A phenylalanine in a strand of the target, a RelE/ParE family toxin of a type II toxin-antitoxin system, offers a binder both an aromatic ring to pack against and a backbone to pair with. Helices beside it complete a site of hydrophobic side chains bordered by charged ones. Variants of a nanobody against this site are ranked here, each made from the best design so far and compared with it. All structures, and all judgments of whether an edit helps or harms binding, are computed rather than measured.

The target sequence is: MTYELEFSKNALKKFDKLNPQIAEQFIRKLEAILENPKIPKNKLSGSIDLYKIKLRSAGYRLVYKVKDDVVVVLVLDVDRRDSIYKSL

The starting nanobody sequence is: EVQVVESGGGLVQPGGSLRLSCAASGFDFDLPGFNIGWYRQAPGNQHERVAIIKWFGIARYPDSVKGRFTISRDNAKNTGYLQMNSLKSEDTAVYYCAARQIVDGSPTYWGQGTQVTVSS

The two are predicted to dock like this:
């Protein structure tokens, strides 16, 4: 079952300000996971439904929540790795 | 006032083509995160999404119309399109345009619908 992609208001605002090349890389990865978004190695430690996508060469990180009850992947934040300390 | 309005419906023979348009007013499709979808409902059936085009230009279709329907968008004209080819009698329905910003809690803006009838 393919999940729908949604953003929090904060996450969409940050995403809209990304460099277009960075945004495209995230979209490719997000679209790829929508058919099976619960990827164990990307799960945030201590969470039941939070996962990450990293763009290691670009130094960016994105956090999403998987909402099974409504079949949604909700992007909660995107930020540069060195500034991510406040993203949670 | 935020609105979307469909046009381009009508009567066609089986195997024919129609192009539906979805014109937005009161907001711009250039705003981040706006997806455009097309839905249809025939009498006695539940509504069905027949196409969605995401703000990055990615389109998705159910198997029932894949290969026959093509969704597109022209953000400069604030308009979405549904090209429907190889129409069958089973495609007869009222077609609705829907636009929604993909933000948690955002409303969906629905058009009033346009009738498509495929009949000999």
């Amino acid at each position: 079952m393919t999940y729908e992609l949604e953003f929090s208001k904060n996450a969409l605002k940050k995403f809209d300000k990304l460099n277009p090349q960075i945004a495209e890389q995230f979209i490719r990865k997000l679209e790829a996971i929508l058919e099976n978004p619960k990827i164990p190695k990307n799960k945030l430690s201590g969470s039941i439904d939070l996962y990450k996508i990293k763009l290691r060469s670009a130094g960016y990180r994105l956090v999403y929540k998987v909402k099974d009850d409504v079949v949604v992947v909700l992007v909660l934040d995107v930020d540069r790795r060195d500034s991510i300390y406040k993203s949670l | 006032e935020v609105q979307v309005v469909e046009s381009g419906g009508g009567l066609v023979q089986p195997g024919g083509s129609l192009r539906l348009s979805c014109a937005a007013s009161g907001f711009d499709f250039d705003l981040p995160g706006f997806n455009i979808g097309w839905y249809r409902q025939a009498p006695g059936n539940q509504h069905e999404r027949v196409a969605i085009i995401k703000w990055f230009g990615i389109a998705r279709y159910p198997d029932s119309v894949k290969g026959r329907f093509t969704i597109s968008r022209d953000n400069a004209k604030n308009t979405g399109y549904l090209q429907m080819n190889s129409l069958k009698s089973e495609d007869t329905a009222v077609y609705y345009c829907a636009a929604r910003q993909i933000v948690d809690g955002s409303p969906t803006y629905w058009g009033q619908g346009t009738q498509v009838t495929v009949s000999s």

Residues are numbered sequentially along each chain, not by an antibody scheme. In the starting model, Ile102 and Asp104 of the nanobody's CDR3 form backbone hydrogen bonds with that phenylalanine, target Phe7. From CDR2, Trp55 and Phe56 together cover target Phe7, Leu12, Phe15 and Ile27, while Lys54 and Arg60 form salt bridges with target Glu31. Pro32 of CDR1 rests on target Leu12 and Asp16.

The first variant carries Arg60Tyr, and relative to the starting design, predicted binding deteriorates. The CDR2 arginine pairs with Glu31 on a target helix, whereas the tyrosine variant cannot be placed on the target with confidence. Its contacts are therefore unknown, but the loss of a positive charge facing the glutamate is a plausible cause.

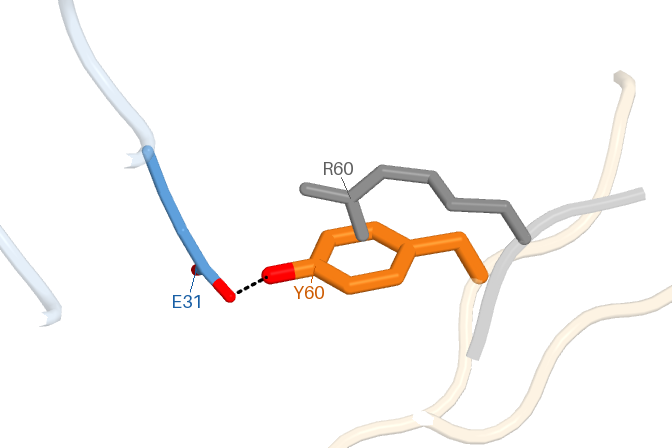
Arg60Tyr is shown beside target Glu31, with the old side chain in gray, the new one in orange and the target residue in blue. The close-ups each come from a single predicted structure, whose polar contacts are dashed; only those that persist from model to model count as bonds in the text.

With Phe56Val, the modelled hold of the binder on the target loosens. The ring at this CDR2 position lies against target Phe15 and Ile27, and the variant yields no reliable arrangement of the complex. Valine is also hydrophobic, but is probably too short to cover the same surface.

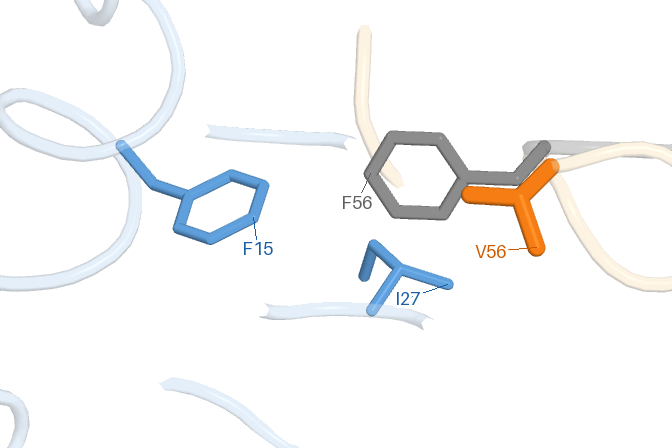
Phe56Val is shown with target Phe15 and Ile27.

Ile102Leu is computed to be unfavorable for binding. The CDR3 isoleucine both packs against target Phe7 and pairs with its backbone, while the leucine variant has no dependable docked position. Because the two side chains are isomers, shape is the likely issue: branching at the beta carbon favors the extended backbone needed for strand pairing, and leucine lacks it.

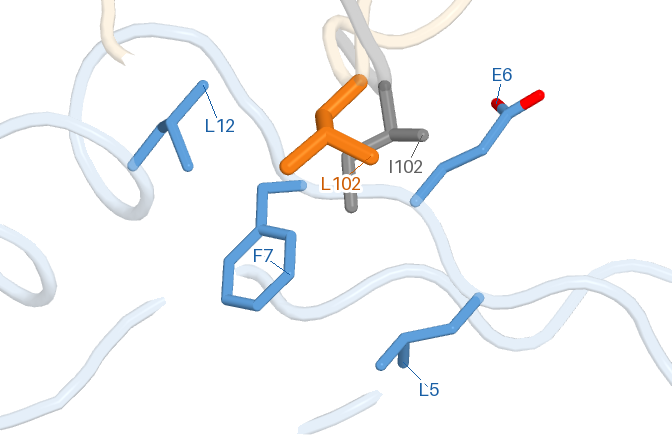
Ile102Leu is shown with target Leu5, Glu6, Phe7 and Leu12.

For Arg100Gln, predicted binding falls below that of the best design so far, still the starting sequence. The CDR3 arginine forms a salt bridge with Glu6 on the target strand, and with glutamine the model of the complex is too uncertain to read. A neutral amide presumably cannot replace the attraction between opposite charges.

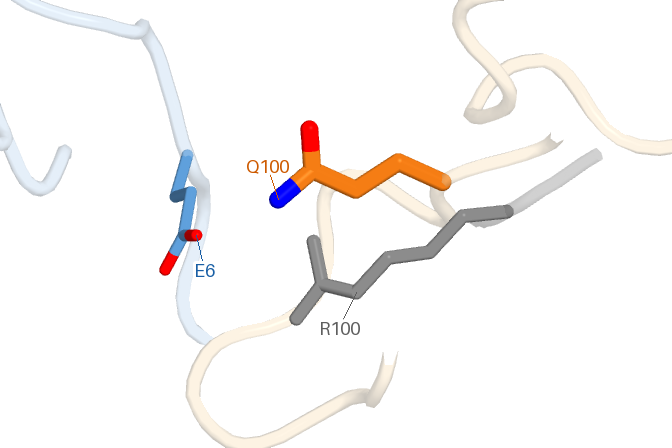
Arg100Gln is shown beside target Glu6.

With Phe56Tyr, the binder's hold is predicted to tighten. The ring stays on target Ile27, exchanges target Phe15 for Leu5 and Glu31, and gains a hydrogen bond to that glutamate. Elsewhere, binder Ile102 gains contact with target Leu12 as binder Gln101 and Val103 lose it, and binder Lys54 stops packing against target Glu31. Tyrosine seems to suit this boundary between hydrophobic and acidic surface, supplying a ring for one and a hydroxyl for the other. The edit is carried forward.

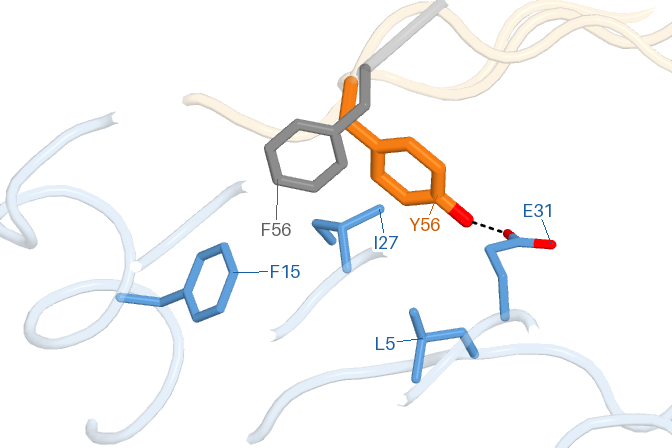
Phe56Tyr is shown with target Leu5, Phe15, Ile27 and Glu31.

Trp55Asp is predicted to be strongly unfavorable. In the best design so far, this CDR2 tryptophan lies against target Phe7; with aspartate, no trustworthy binding geometry emerges. The edit probably both removes a broad nonpolar contact and brings a carboxylate to a surface that cannot compensate it for lost water.

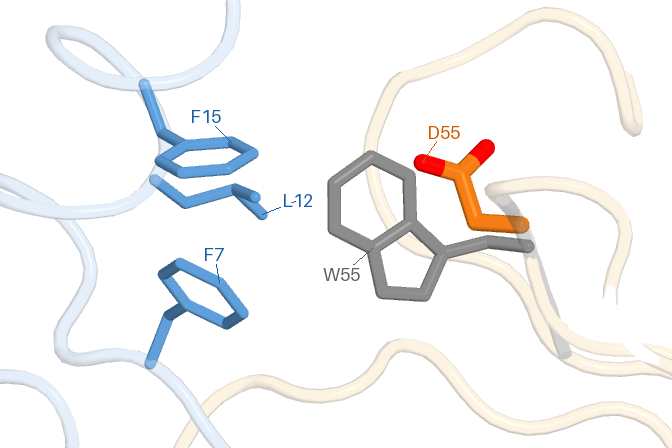
Trp55Asp is shown with target Phe7, Leu12 and Phe15.

For Asp104Glu, computed binding improves on the best design so far. Either acid at this CDR3 position bonds to the backbone of target Phe7, forms a salt bridge with target Lys67 and touches target Leu74. The aspartate, however, also sits close to the like charge of target Glu6, and the glutamate does not. The extra methylene appears to relieve that repulsion while preserving the attraction, and Glu104 is kept.

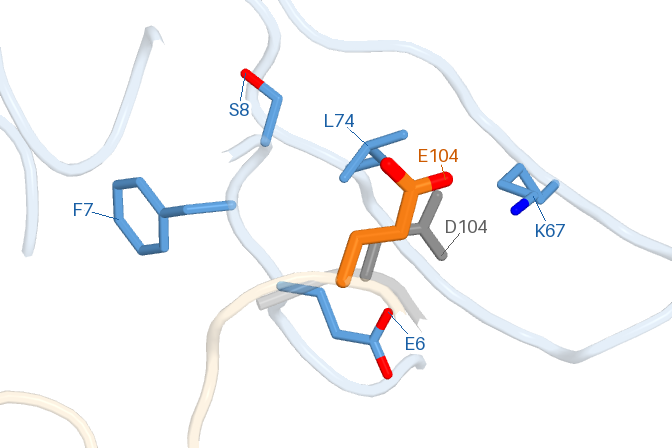
Asp104Glu is shown with target Glu6, Phe7, Ser8, Lys67 and Leu74.

With Arg60Lys and Ile102Val together, the modelled hold tightens. Lysine retains the salt bridge to target Glu31, and valine retains the backbone bond to target Phe7 and the packing against target Phe7 and Leu12. The pair preserves the positive charge and beta branching that the earlier edits at these positions removed. The unchanged contacts do not explain the gain, however, and neither edit can be credited alone. Both are carried forward.

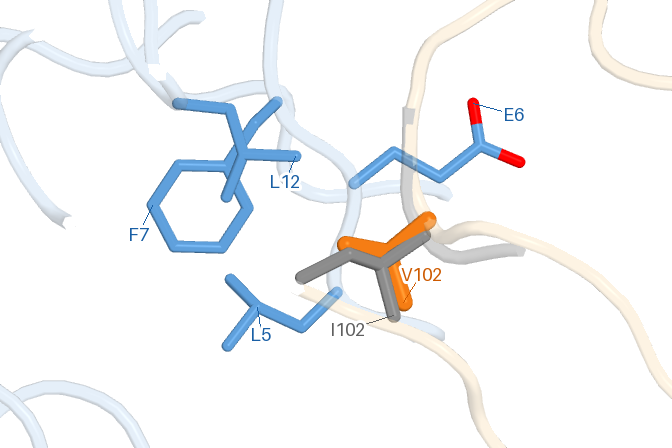
Ile102Val is shown with target Leu5, Glu6, Phe7 and Leu12.

Pro32Asp is computed to be highly unfavorable. The CDR1 proline rests against target Asp16, whereas the aspartate makes no lasting contact with the target. Repulsion between the two acids is a reasonable explanation, and the loop may also miss the rigidity of proline.

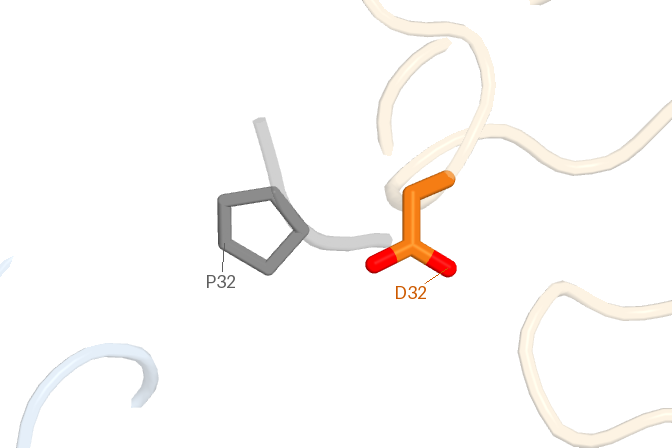
Pro32Asp is shown with the old binder superimposed on the new pose and no target residue near enough to draw.

For Lys54Ile, predicted binding weakens relative to the best design so far. The CDR2 lysine forms a salt bridge with target Glu31, while isoleucine only grazes target Ile27 and Glu31. Binder Tyr56 also loses its packing and hydrogen bond with the glutamate and instead meets target Phe15 and Ala23. The lysine may thus help position the loop as well as supply charge.

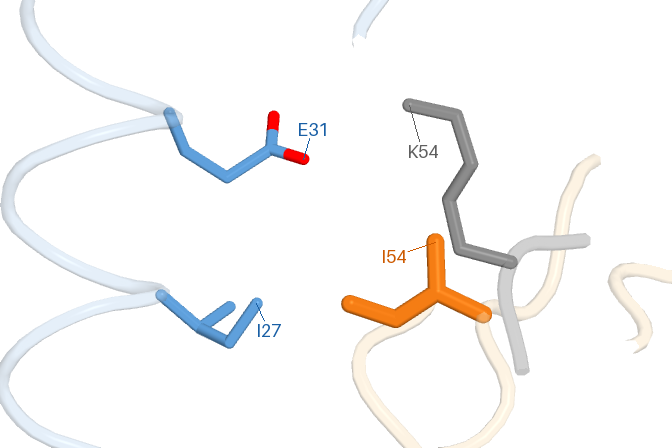
Lys54Ile is shown with target Ile27 and Glu31.

With Tyr56Thr, the hold on the target is expected to loosen. Threonine still touches target Ile27 but loses the packing and hydrogen bond with target Glu31. Binder Trp55 gains contact with target Ile27, and binder Val102 parts from target Leu12. A hydroxyl apparently helps little without a side chain long enough to deliver it.

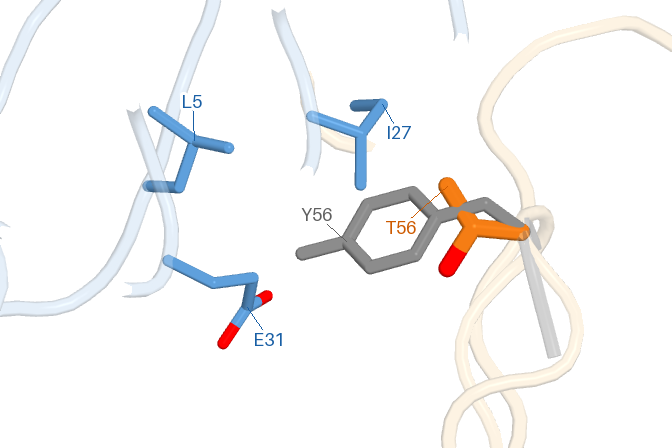
Tyr56Thr is shown with target Leu5, Ile27 and Glu31.

Gly33Ile combined with Glu104Arg is strongly unfavorable in the prediction. In CDR1, isoleucine packs against target Leu12, which glycine scarcely reaches. The arginine keeps the backbone bond to target Phe7 and the contact with target Leu74, but confronts target Lys67 with a like charge. Binder Lys54 and Lys60 both lose their bridges to target Glu31, the former turning to target Glu4, and binder Leu31 replaces Pro32 against target Asp16. The charge reversal is a likely contributor, although its effect cannot be separated from that of the added bulk at position 33.

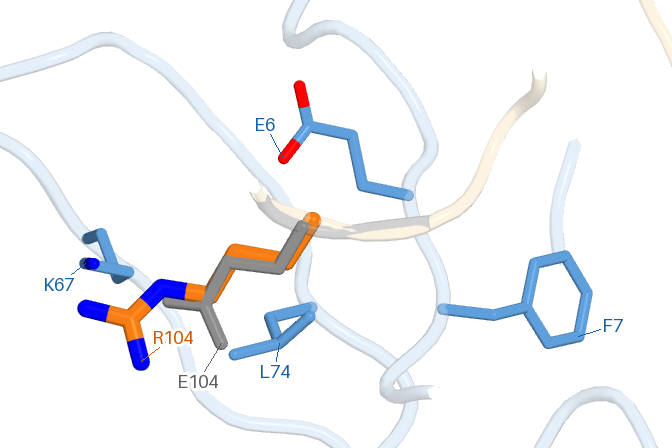
Glu104Arg is shown with target Glu6, Phe7, Lys67 and Leu74.

For Phe34Val, predicted binding improves on the best design so far. Neither side chain at this CDR1 position touches the target consistently, and the only change elsewhere is that binder Val102 loses contact with target Leu12. The contacts leave the improvement unexplained, though an indirect effect on loop shape is possible. Val34 is retained.

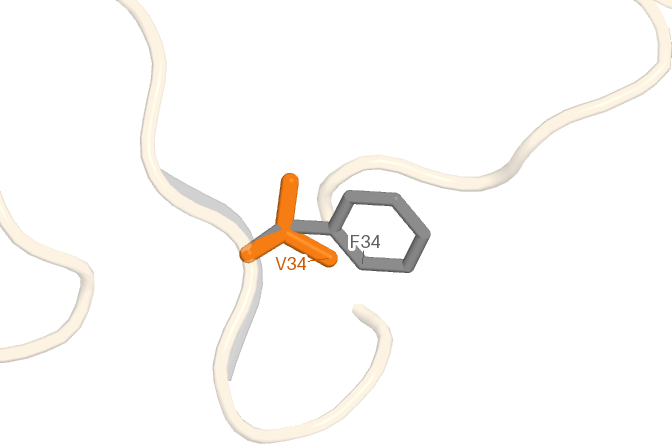
Phe34Val is shown with no target residue close enough to draw.

With Gly33Tyr and Tyr56Arg, the modelled hold loosens greatly. The new tyrosine packs against target Leu12 and Asp16 and hydrogen-bonds to the latter. The arginine stays on target Ile27 and bridges to target Glu24 and Glu31, but gives up the ring's contact with target Leu5. The binder shifts as a whole: its Pro32 leaves target Leu12 and Asp16, and its Lys54 replaces framework Arg49 as the partner of target Glu4. Attractive local contacts seem to come at the expense of the overall fit, and either edit or both could be responsible.

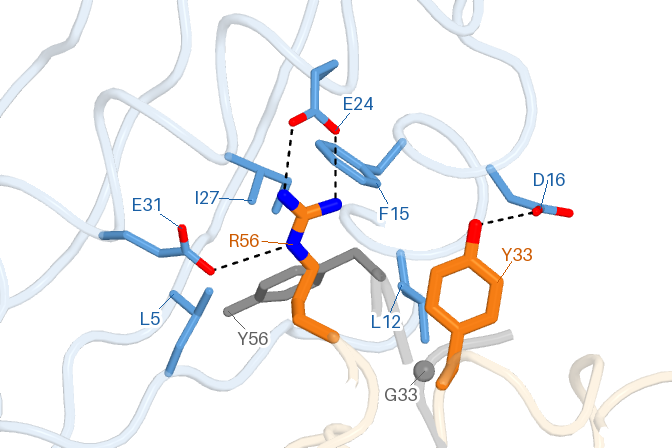
Gly33Tyr and Tyr56Arg are shown with target residues including Leu12, Asp16, Glu24, Ile27 and Glu31.

Trp55Tyr together with Val102Glu is computed to be very unfavorable. The tryptophan, which now spans target Phe7, Phe15 and Ile27, gives way to a tyrosine that reaches only Phe7. The glutamate keeps the backbone bond to target Phe7 and touches target Leu5, while binder Lys54 loses its bridge to target Glu31. Reduced aromatic coverage and a charge in nonpolar surroundings may both contribute, but this variant does not separate them.

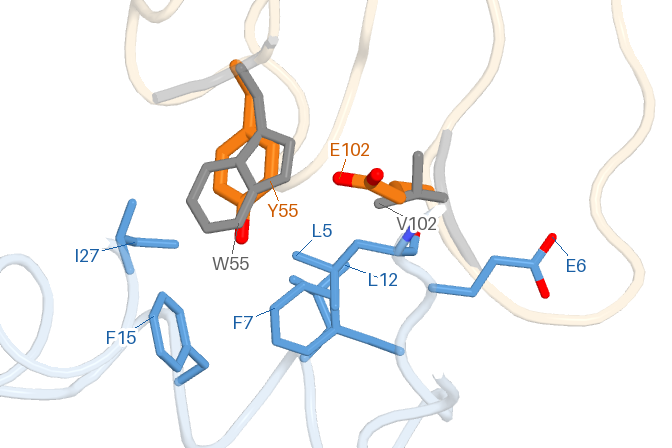
Trp55Tyr and Val102Glu are shown with target residues including Leu5, Phe7, Phe15 and Ile27.

For Lys54His, predicted binding deteriorates sharply relative to the best design so far. Histidine packs against target Ile27 and Glu31 and hydrogen-bonds to the glutamate, but the salt bridge is gone. As with isoleucine, the missing positive charge is the probable cause, although the contacts do not show why this loss is larger.

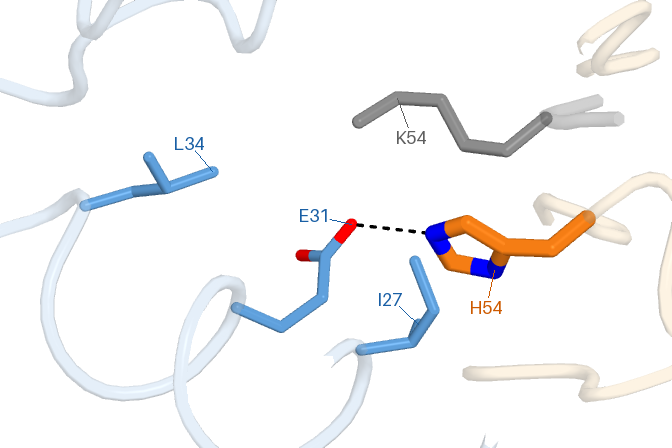
Lys54His is shown with target Ile27, Glu31 and Leu34.

With Tyr56Leu, the binder's hold is predicted to loosen. Leucine keeps the contact with target Ile27 but reaches neither target Leu5 nor Glu31, and its side chain cannot form the hydrogen bond. Hydrophobic bulk alone appears to supply only part of what tyrosine provides.

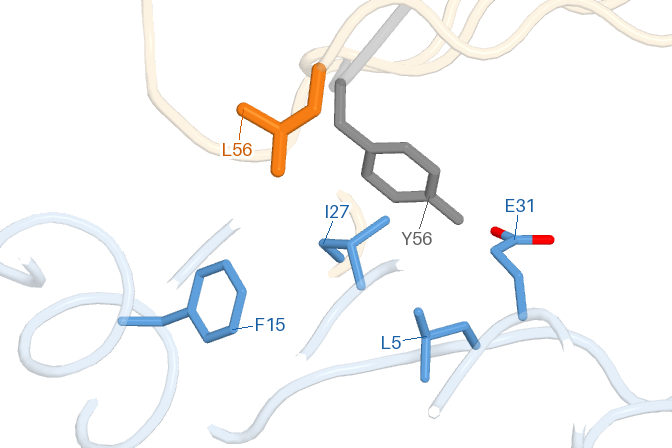
Tyr56Leu is shown with target Leu5, Phe15, Ile27 and Glu31.

The best design overall carries Phe34Val, Phe56Tyr, Arg60Lys, Ile102Val and Asp104Glu. It ranks far above the starting nanobody in predicted binding, and its interface is modelled with confidence.

Its sequence is: EVQVVESGGGLVQPGGSLRLSCAASGFDFDLPGVNIGWYRQAPGNQHERVAIIKWYGIAKYPDSVKGRFTISRDNAKNTGYLQMNSLKSEDTAVYYCAARQVVEGSPTYWGQGTQVTVSS

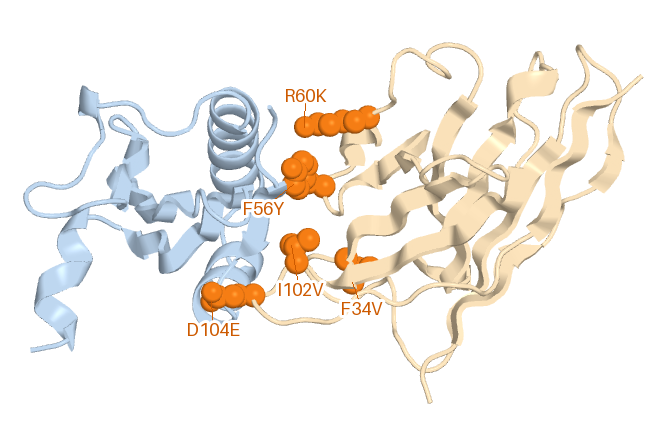
The final complex is shown with the target in pale blue, the binder in pale orange and the side chains that differ from the start as orange spheres.

Against this target, the predictions favor a binder that pairs its CDR3 backbone with target Phe7 and covers the adjacent hydrophobic surface with aromatic CDR2 residues. Tryptophan is preferred at binder position 55, and tyrosine at 56, where it can also hydrogen-bond to target Glu31. Position 102 appears to suit a nonpolar, beta-branched residue. In CDR1, the models favor proline at 32 and, for reasons the contacts do not reveal, valine at 34.

Around this core, the predictions favor complementary charges: lysine at binder position 54 and lysine or arginine at 60 for target Glu31, arginine at 100 for target Glu6, and glutamate at 104 to reach target Lys67 while clearing Glu6. They disfavor neutralizing those positive residues, placing aspartate at 32 or 55, and replacing the ring at 56 with a smaller side chain. Bulk at 33, tyrosine at 55, glutamate at 102 and arginine at 56 or 104 also warrant caution, though each is seen only alongside another edit.